The target is a YlxP-like protein from a SAR202 cluster bacterium. Its site is a face of β-strands and adjoining loops, where small hydrophobic side chains lie among acidic residues and histidines. The binder is an antibody Fv. Residues labelled heavy or light are the binder's, and numbering runs sequentially along each chain rather than by an antibody convention.

Target sequence: MNVAACVVTLHLFDTYSLKEKRSLIQSLMTQLRGRYNISLAEVESQEHLSLAVLGISCVNTGAAHAQETLDSVVRFIDSKIVGRAEVVDVQTEVLGGFNC

Starting design: VH: EVKLHQSGAELVNPGASVKISCKAPGYFKLGQKIEWVKQRPGHGLEWIGEIKLVTEKTNYNEKFKDKATFTADTSSNTAYMQLSSLTSDDSAVYYCAKIIWIYWGQGTTVTVSS VL: DIELTQSPSSMYASLGERVTITCKASQDVGKKVNWFQQKPGKSPKTLIYHASLLMDGVPSRFSGSGSGQDYSLIISSLEFEDMGIYYCLQNYSKPRTFGGGTKLELK

Folding the sequences together gives this model.
Amino acid sequence: MNVAACVVTLHLFDTYSLKEKRSLIQSLMTQLRGRYNISLAEVESQEHLSLAVLGISCVNTGAAHAQETLDSVVRFIDSKIVGRAEVVDVQTEVLGGFNC
Amino acid sequence: EVKLHQSGAELVNPGASVKISCKAPGYFKLGQKIEWVKQRPGHGLEWIGEIKLVTEKTNYNEKFKDKATFTADTSSNTAYMQLSSLTSDDSAVYYCAKIIWIYWGQGTTVTVSS
Amino acid sequence: DIELTQSPSSMYASLGERVTITCKASQDVGKKVNWFQQKPGKSPKTLIYHASLLMDGVPSRFSGSGSGQDYSLIISSLEFEDMGIYYCLQNYSKPRTFGGGTKLELK
Repeated sequence: MNVAACVVTLHLFDTYSLKEKRSLIQSLMTQLRGRYNISLAEVESQEHLSLAVLGISCVNTGAAHAQETLDSVVRFIDSKIVGRAEVVDVQTEVLGGFNC
Repeated sequence: EVKLHQSGAELVNPGASVKISCKAPGYFKLGQKIEWVKQRPGHGLEWIGEIKLVTEKTNYNEKFKDKATFTADTSSNTAYMQLSSLTSDDSAVYYCAKIIWIYWGQGTTVTVSS
Repeated sequence: DIELTQSPSSMYASLGERVTITCKASQDVGKKVNWFQQKPGKSPKTLIYHASLLMDGVPSRFSGSGSGQDYSLIISSLEFEDMGIYYCLQNYSKPRTFGGGTKLELK
């Protein structure tokens, strides 16, 4: 069993309140959860208006399949946020060796 | 406010080792990393390397691979850098940073006595 | 290793003056350039990331631009608190590398 995780850092344009930020981030997270079998949350910098840091994880029997799922998630984020935000960093790790 | 807190200044003898700590609030998450940086007058800023905090996977600048060793302790949310075989060239301020270099520690001054 | 050539190495400028600091990479770095300000005895402070994106709480007089190999930090109207040393960093490839710094002093 393999766990793939990534930390995605976003810059948010034209965000002037934490309410606006949370609305954007919650909308994105809802769309991701509806499309992918993943766990996700905002994991850092919750107090910043223009910066969002998302943690995303999934499990799979193969490390390559887990990585492919996260690659698809990042591409979807990129396409969905055009004009409203920008992906500025992606850090990915695969943790394997879990026996059931 | 999220801050990185580093251990205090060190005065050490040549040939000794020193271990610098960098503590973050919260807890370490899979995929997060700490960057380590050296600053010495006349040499500017130099990247020493990085450590992924949960898996302890490292990437060292080749220049420092025989000098620095990174570890992390998830139970205390603390990253460590050990510097070995100290010489006067190792006298510097050392920083940790995270999240695309947005958060910086306050720095740790290491002075290697002659 | 990607070399960052930062210009000028030092300069004097008057209050209200437009200041431009440049950072030239030895290869294309895909806009993965950060700019830092450092005051004496303090840690670096991030002003700009991803070439042009302004950090929260940084005054709007700061801006960044560039692509490929050529990047600039611009202060549109210099303030007294802007004195210090400015560094660029490329976050495109490992090892990560910094520019040599630009010391900005009041004329």

All structures are predicted, and outcomes reflect a computed interface score rather than laboratory measurement.

In the starting model, heavy CDR-H1 and CDR-H2 gather around target E93, while CDR-H3 reaches from target E44 to D89. Light CDR-L2 and the adjacent framework cover target H11, V88 and the H48–S50 loop. Each variant is made from, and compared with, the incumbent, the best design up to that point.

## Variant 1: heavy Q32R/light Y49M

Heavy Q32, in CDR-H1, only grazes target V7, V43 and E44. Light Y49, a framework residue, hydrogen-bonds to target H11 and rests against H11 and V88. With arginine and methionine in their places, the variant ranks far lower and is discarded. It has no reliable bound arrangement. Loss of the tyrosine ring and hydroxyl is a plausible cause, but the arginine may contribute.

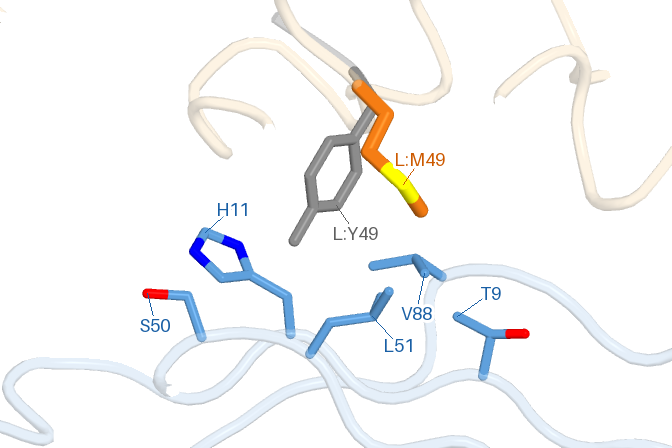
Light Y49M near target H11, L51 and V88, with the old side chain gray, the new one orange and target residues blue. These views use one predicted model apiece and draw its polar contacts as dashes; the text follows the consensus of the predictions, so the two can differ.

## Variant 2: light L53Y

Tyrosine replaces a CDR-L2 leucine that lies against target H11 and F13. The modelled interaction gets stronger, and this variant becomes the incumbent. Light Y53 keeps those contacts, extends to target E86 and V88, and hydrogen-bonds to E86. Light Y49 also gains a hydrogen bond to the target S50 backbone. Tyrosine probably suits this spot because its ring covers nonpolar surface while its hydroxyl reaches the neighbouring carboxylate.

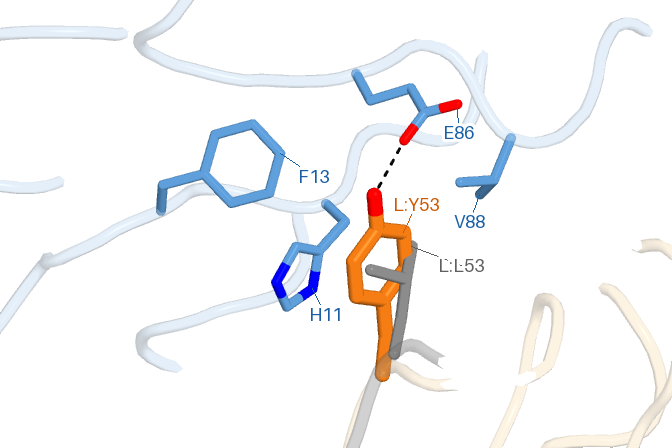
Light L53Y with target H11, F13, E86 and V88.

## Variant 3: heavy K52Y/light Y53Q

Heavy K52, which contacts target E93 from CDR-H2, becomes tyrosine, and the newly installed light Y53 becomes glutamine. The result is far inferior by the score, and neither change is kept. Its placement on the target is uncertain. Removing a positive charge near target E93 or a ring beside target F13 could each be responsible.

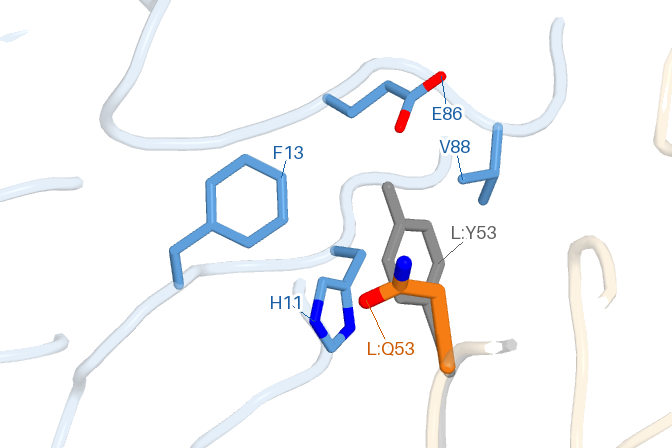
Light Y53Q, overlaid on the earlier design's pose, with target H11, F13, E86 and V88.

## Variant 4: heavy G31T/light Y49H

Heavy G31, in CDR-H1, makes a backbone hydrogen bond to target E93. Light Y49 now touches target H11 and L51, bonding to H11 and the S50 backbone. This variant is expected to be a weaker binder, so the incumbent stands.

The threonine touches target A5–V7 and Q91–E93. Heavy K52 and K57 gain salt bridges to target E93, but heavy T55 loses its hydrogen bond there and heavy K33 leaves target Q91. The histidine still bonds to target H11 and touches V88, without reaching L51 or S50. Its shorter reach may matter, although the two changes cannot be separated.

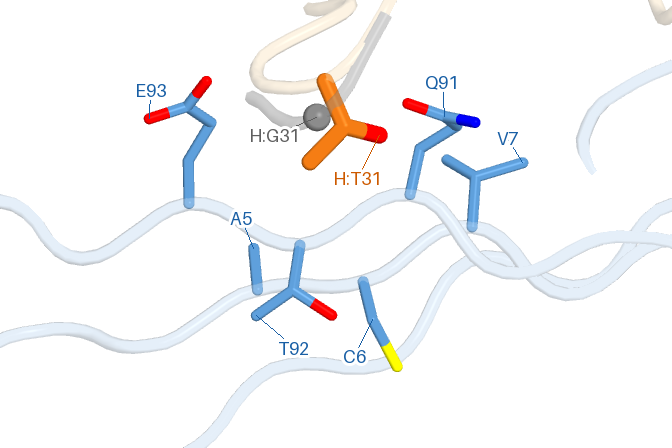
Heavy G31T with target A5–V7 and Q91–E93.

## Variant 5: light Y49L

Leucine takes the place of the tyrosine beside target H11, S50 and L51. The change is expected to hurt substantially and is dropped. No dependable complex emerges, which suggests that a hydrophobic side chain alone cannot stand in for the flat, hydrogen-bonding tyrosine.

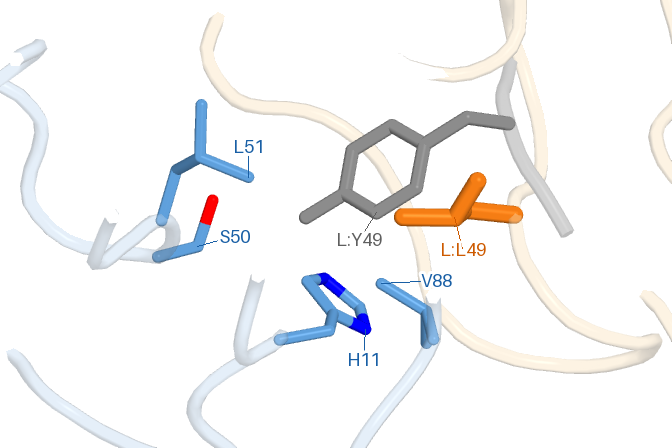
Light Y49L with target H11, S50, L51 and V88.

## Variant 6: heavy T55V/light D56E

Heavy T55, in CDR-H2, hydrogen-bonds to target E93. Light D56, in CDR-L2, bonds to target H48 and S50 and to the backbone of L49 and S50. These conservative replacements rank lower and are not retained.

Valine touches target E93 and L95 but has no hydroxyl to offer, and glutamate keeps the bonds to target H48 and L49 while losing those to S50. Heavy L30 and G31 also lose their interactions with target E93, although other contacts appear, including a salt bridge from heavy K52. Lost hydrogen bonding at either changed position may explain the decline.

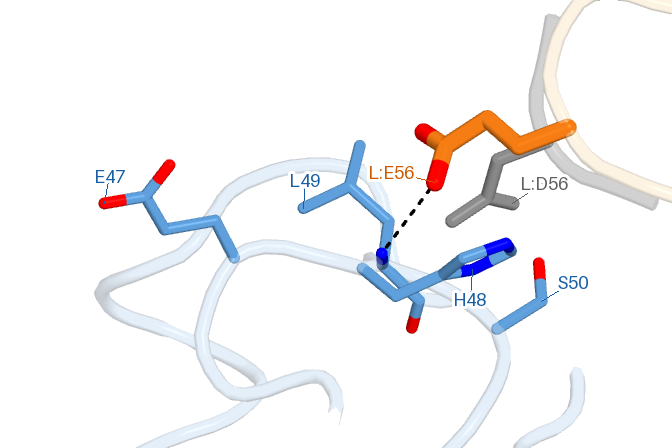
Light D56E with target E47, H48, L49 and S50.

## Variant 7: heavy K33R/light Y49K

Arginine replaces heavy K33, a CDR-H1 residue lying against target Q91, and lysine replaces light Y49 beside target H11. The modelled interaction gets much weaker, leaving the incumbent in place. The prediction settles on no clear binding mode. A flexible cation is probably a poor substitute for the ring, though the heavy change may share the blame.

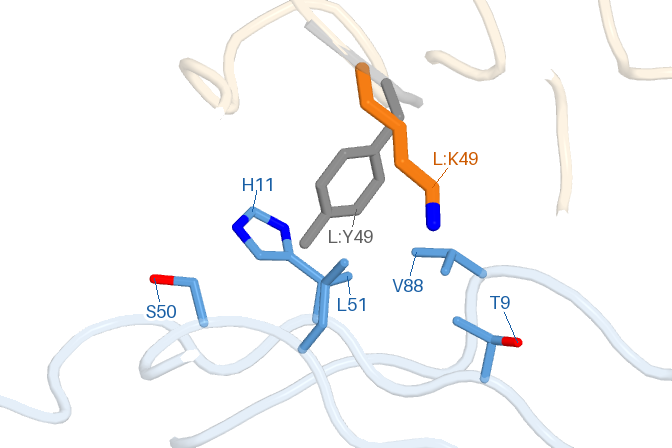
Light Y49K with target T9, H11, S50, L51 and V88.

## Variant 8: light Y49R

The tyrosine contacting target H11, S50 and L51 becomes arginine. This variant ranks far below the incumbent and is set aside. It cannot be positioned with confidence. Arginine has a planar, hydrogen-bonding end group, but its charge and flexibility seem ill suited to this partly hydrophobic patch.

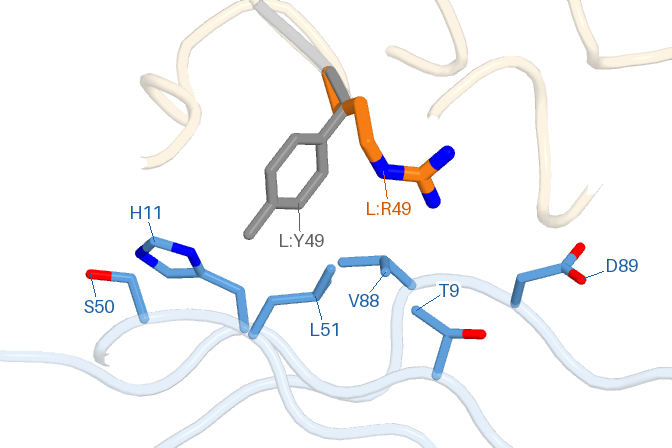
Light Y49R, overlaid on the earlier design's pose, with target H11, L51, V88 and D89.

## Variant 9: heavy K29F/light H50M

Heavy K29, in CDR-H1, leans on target V43. Light H50, in CDR-L2, touches target V88 and hydrogen-bonds to E86. The variant is superior by the score, and both changes join light L53Y in the incumbent.

Phenylalanine covers target V7 as well as V43, while methionine keeps the target V88 contact without the E86 bond. Heavy K3 gains a salt bridge to target E44. Nonpolar side chains plausibly match these valines better, but neither change can be credited alone.

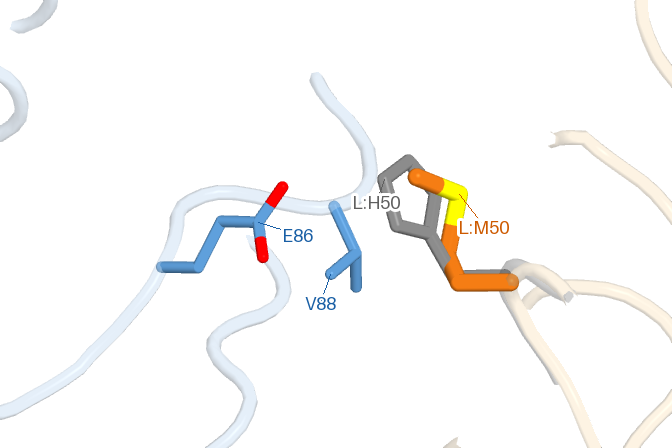
Light H50M with target E86 and V88.

## Variant 10: heavy I100R/light Y53N

Heavy I100, in CDR-H3, rests against target D89, and light Y53 spans target H11, F13, E86 and V88. With arginine and asparagine here, the design is expected to be a much weaker binder and is rejected. No trustworthy arrangement shows whether the arginine pairs with target D89. Asparagine is probably too short to cover the tyrosine's patch, though either change could be at fault.

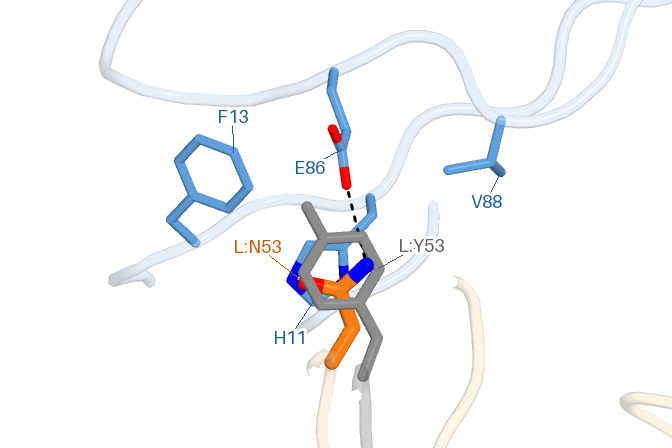
Light Y53N with target H11, F13, E86 and V88.

## Variant 11: heavy F29V/L30F

In CDR-H1, heavy F29 touches target V7 and V43, and heavy L30 touches target A5, E93 and L95. Shrinking the first and enlarging the second leaves the ranking essentially level, and the incumbent is retained.

The valine makes no consistent contact, but heavy F30 additionally reaches target V3 and A4, and heavy F28 now meets target V43 and G55. Heavy K52 gains a bond to the target T92 backbone, while the heavy K3 salt bridge disappears. The gains may simply offset the losses.

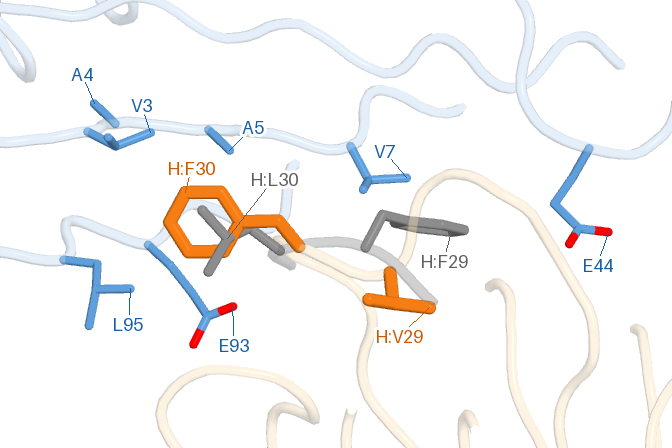
Heavy F29V/L30F with target V3, A4, A5, V7, E93 and L95.

## Variant 12: heavy G31K/light Y53D

Lysine replaces heavy G31, whose backbone bonds to target E93, and aspartate replaces light Y53, which bonds to target E86. Together they are expected to hurt severely, and neither is carried forward. The bound geometry is unresolved. Aspartate could repel target E86, and lysine could crowd the strands facing CDR-H1.

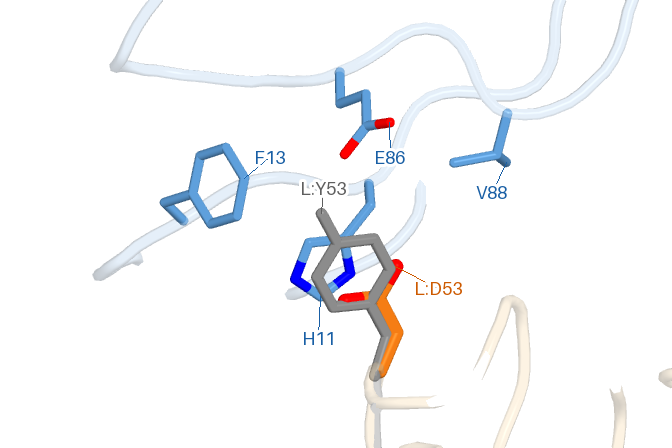
Light Y53D, overlaid on the earlier design's pose, with target H11, F13, E86 and V88.

## Variant 13: heavy F29L/light Y49R

Heavy F29, over target V7 and V43, becomes leucine, while light Y49, against target H11 and L51, becomes arginine. The pair is far inferior by the score and is dropped. There is no reliable complex to inspect. Light Y49R behaves similarly by itself in variant 8, so this says little about the leucine.

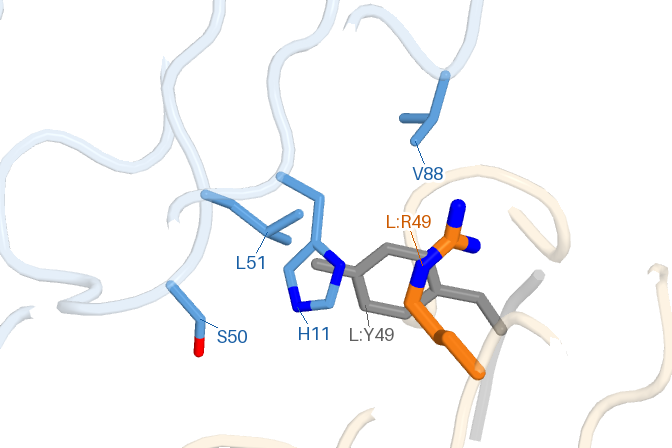
Light Y49R with target H11, S50, L51 and V88.

## Variant 14: heavy I100H

Histidine replaces the CDR-H3 isoleucine next to target D89. The modelled interaction becomes far weaker, and isoleucine stays. The histidine touches target V88 as well as D89, light Y49 also reaches V88, and the heavy K3 salt bridge is lost. These contacts do not explain so large a drop, though partly burying a polar ring may be costly.

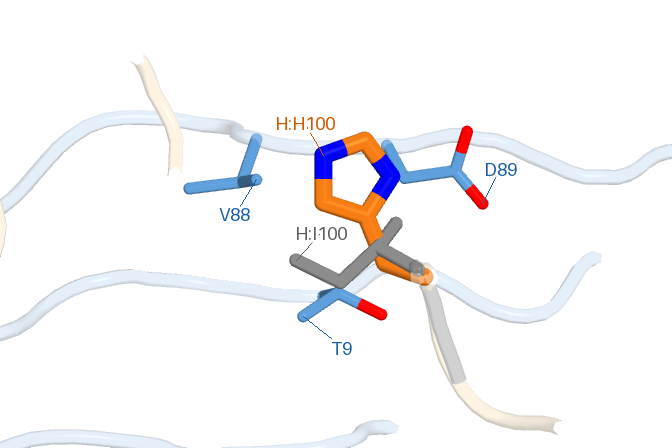
Heavy I100H with target T9, V88 and D89.

## Variant 15: light Y49W

Tryptophan replaces the tyrosine that bonds to target H11 and touches L51. The variant ranks much lower and is not kept. Tryptophan preserves those interactions and adds target T9 and V88, while the heavy K3 salt bridge again disappears. The contacts offer no clear explanation, but the bulkier ring may fit less comfortably.

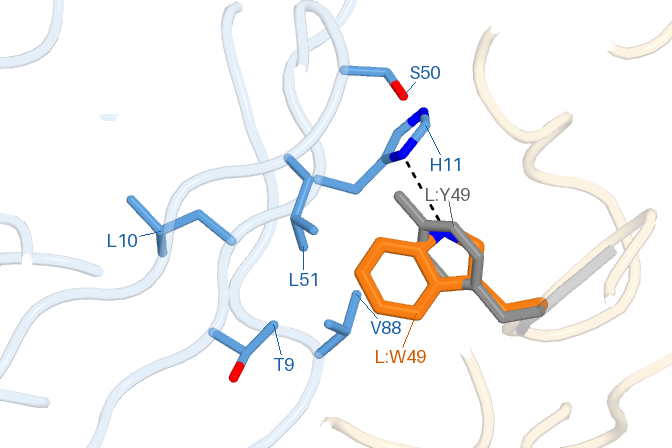
Light Y49W with target T9, H11, L51 and V88.

## Variant 16: light Y49F/M55Q

Light Y49 gives up the hydroxyl that bonds to target H11, and light M55, a CDR-L2 residue that just brushes target H48, becomes glutamine. A weaker binder is expected, so the incumbent remains.

Phenylalanine still lies against target H11 and L51, without the hydrogen bond. The glutamine bonds to target H48, and heavy Q32 bonds to target E44 as the heavy K3 bridge is lost. The missing hydroxyl is a likely cost, although it is not tested separately.

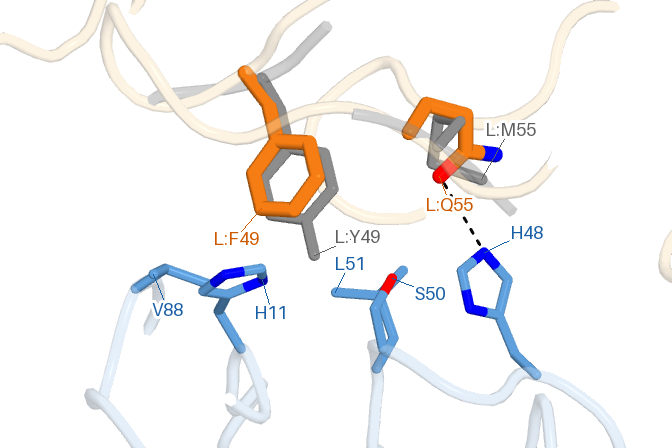
Light Y49F/M55Q with target H11, H48, S50, L51 and V88.

## Variant 17: heavy K52R/light Y49L

Heavy K52 lies along target Q91 and E93, and light Y49 against target H11 and L51. Substituting arginine and leucine gives a design far inferior by the score, which is discarded. The arginine hydrogen-bonds to target Q91, but the leucine only skims target V88. Light D56 loses its bond to target H48, and heavy K3 its salt bridge. Given variant 5, the leucine is the likelier cause.

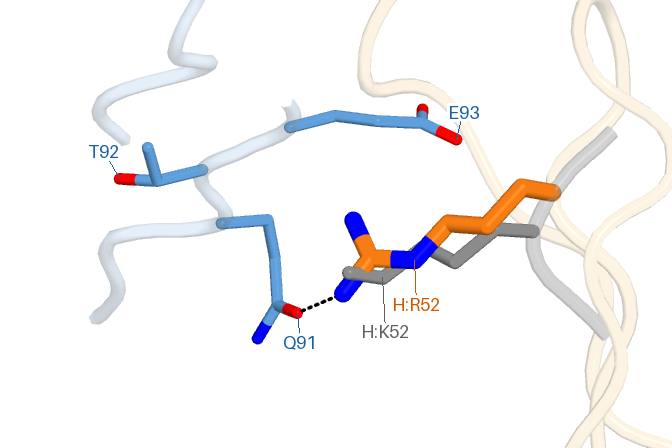
Heavy K52R with target Q91, T92 and E93.

## Variant 18: heavy G31A/I99L

Heavy G31 bonds through its backbone to target E93, while heavy I99, in CDR-H3, has only marginal contact with target E44 and V53. The two changes together are expected to help, and both enter the incumbent.

Alanine touches target T92 in place of the E93 bond, and leucine settles against target V53. Heavy F29 additionally reaches target A5, G55 and I56. The heavy K3 salt bridge is lost here too, so it appears dispensable. Closer hydrophobic packing probably accounts for the gain, with each change's share unknown.

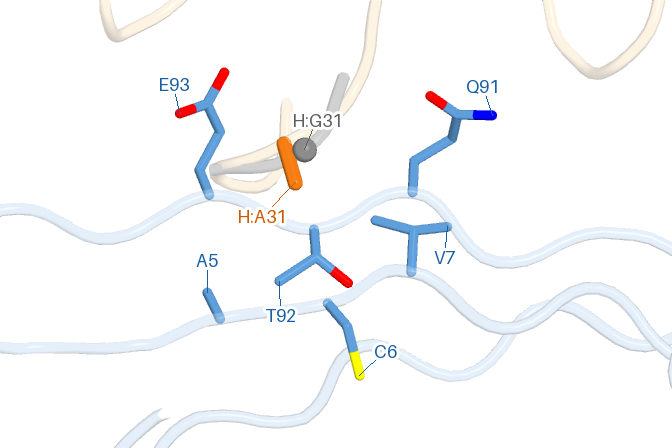
Heavy G31A with target A5–V7 and Q91–E93.

## Final design

Variant 18 is the best overall and is predicted to be a far stronger binder than the starting design. It carries heavy K29F/G31A/I99L and light H50M/L53Y.

Final sequence: VH: EVKLHQSGAELVNPGASVKISCKAPGYFFLAQKIEWVKQRPGHGLEWIGEIKLVTEKTNYNEKFKDKATFTADTSSNTAYMQLSSLTSDDSAVYYCAKLIWIYWGQGTTVTVSS VL: DIELTQSPSSMYASLGERVTITCKASQDVGKKVNWFQQKPGKSPKTLIYMASYLMDGVPSRFSGSGSGQDYSLIISSLEFEDMGIYYCLQNYSKPRTFGGGTKLELK

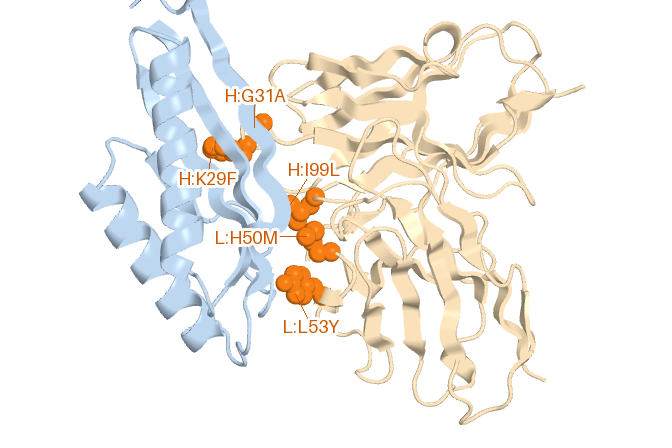
The final complex, with the target pale blue, the binder pale orange and side chains that differ from the start as orange spheres.

## What the target wants

The predictions favor tyrosine at light 49 and 53, where rings cover target H11, F13, L51 and V88 and hydroxyls bond to H11 and E86. Light L53Y is the only gain traced to a single change. Across the strands they favor nonpolar side chains: a large hydrophobic pair at heavy 29 and 30, alanine at heavy 31, leucine at heavy 99, isoleucine at heavy 100 and methionine at light 50. Most of that evidence comes from paired changes.

Polar contacts complete the modelled interface. Light D56 holds the target H48–S50 loop, and heavy K52, T55 and K57 surround target E93. Heavy K98, I102 and Y103 meet target E44, L51 and S45 respectively, but are never varied.

The predictions argue against replacing light Y49, even with another aromatic, and against histidine at heavy 100. Less directly, they disfavor small polar or acidic residues at light 53, arginine at heavy 100, side chains larger than alanine at heavy 31, and the heavy T55V/light D56E pair. Extra contacts alone are a poor guide, since the favored side chains match both the shape and the polarity of the surface they cover.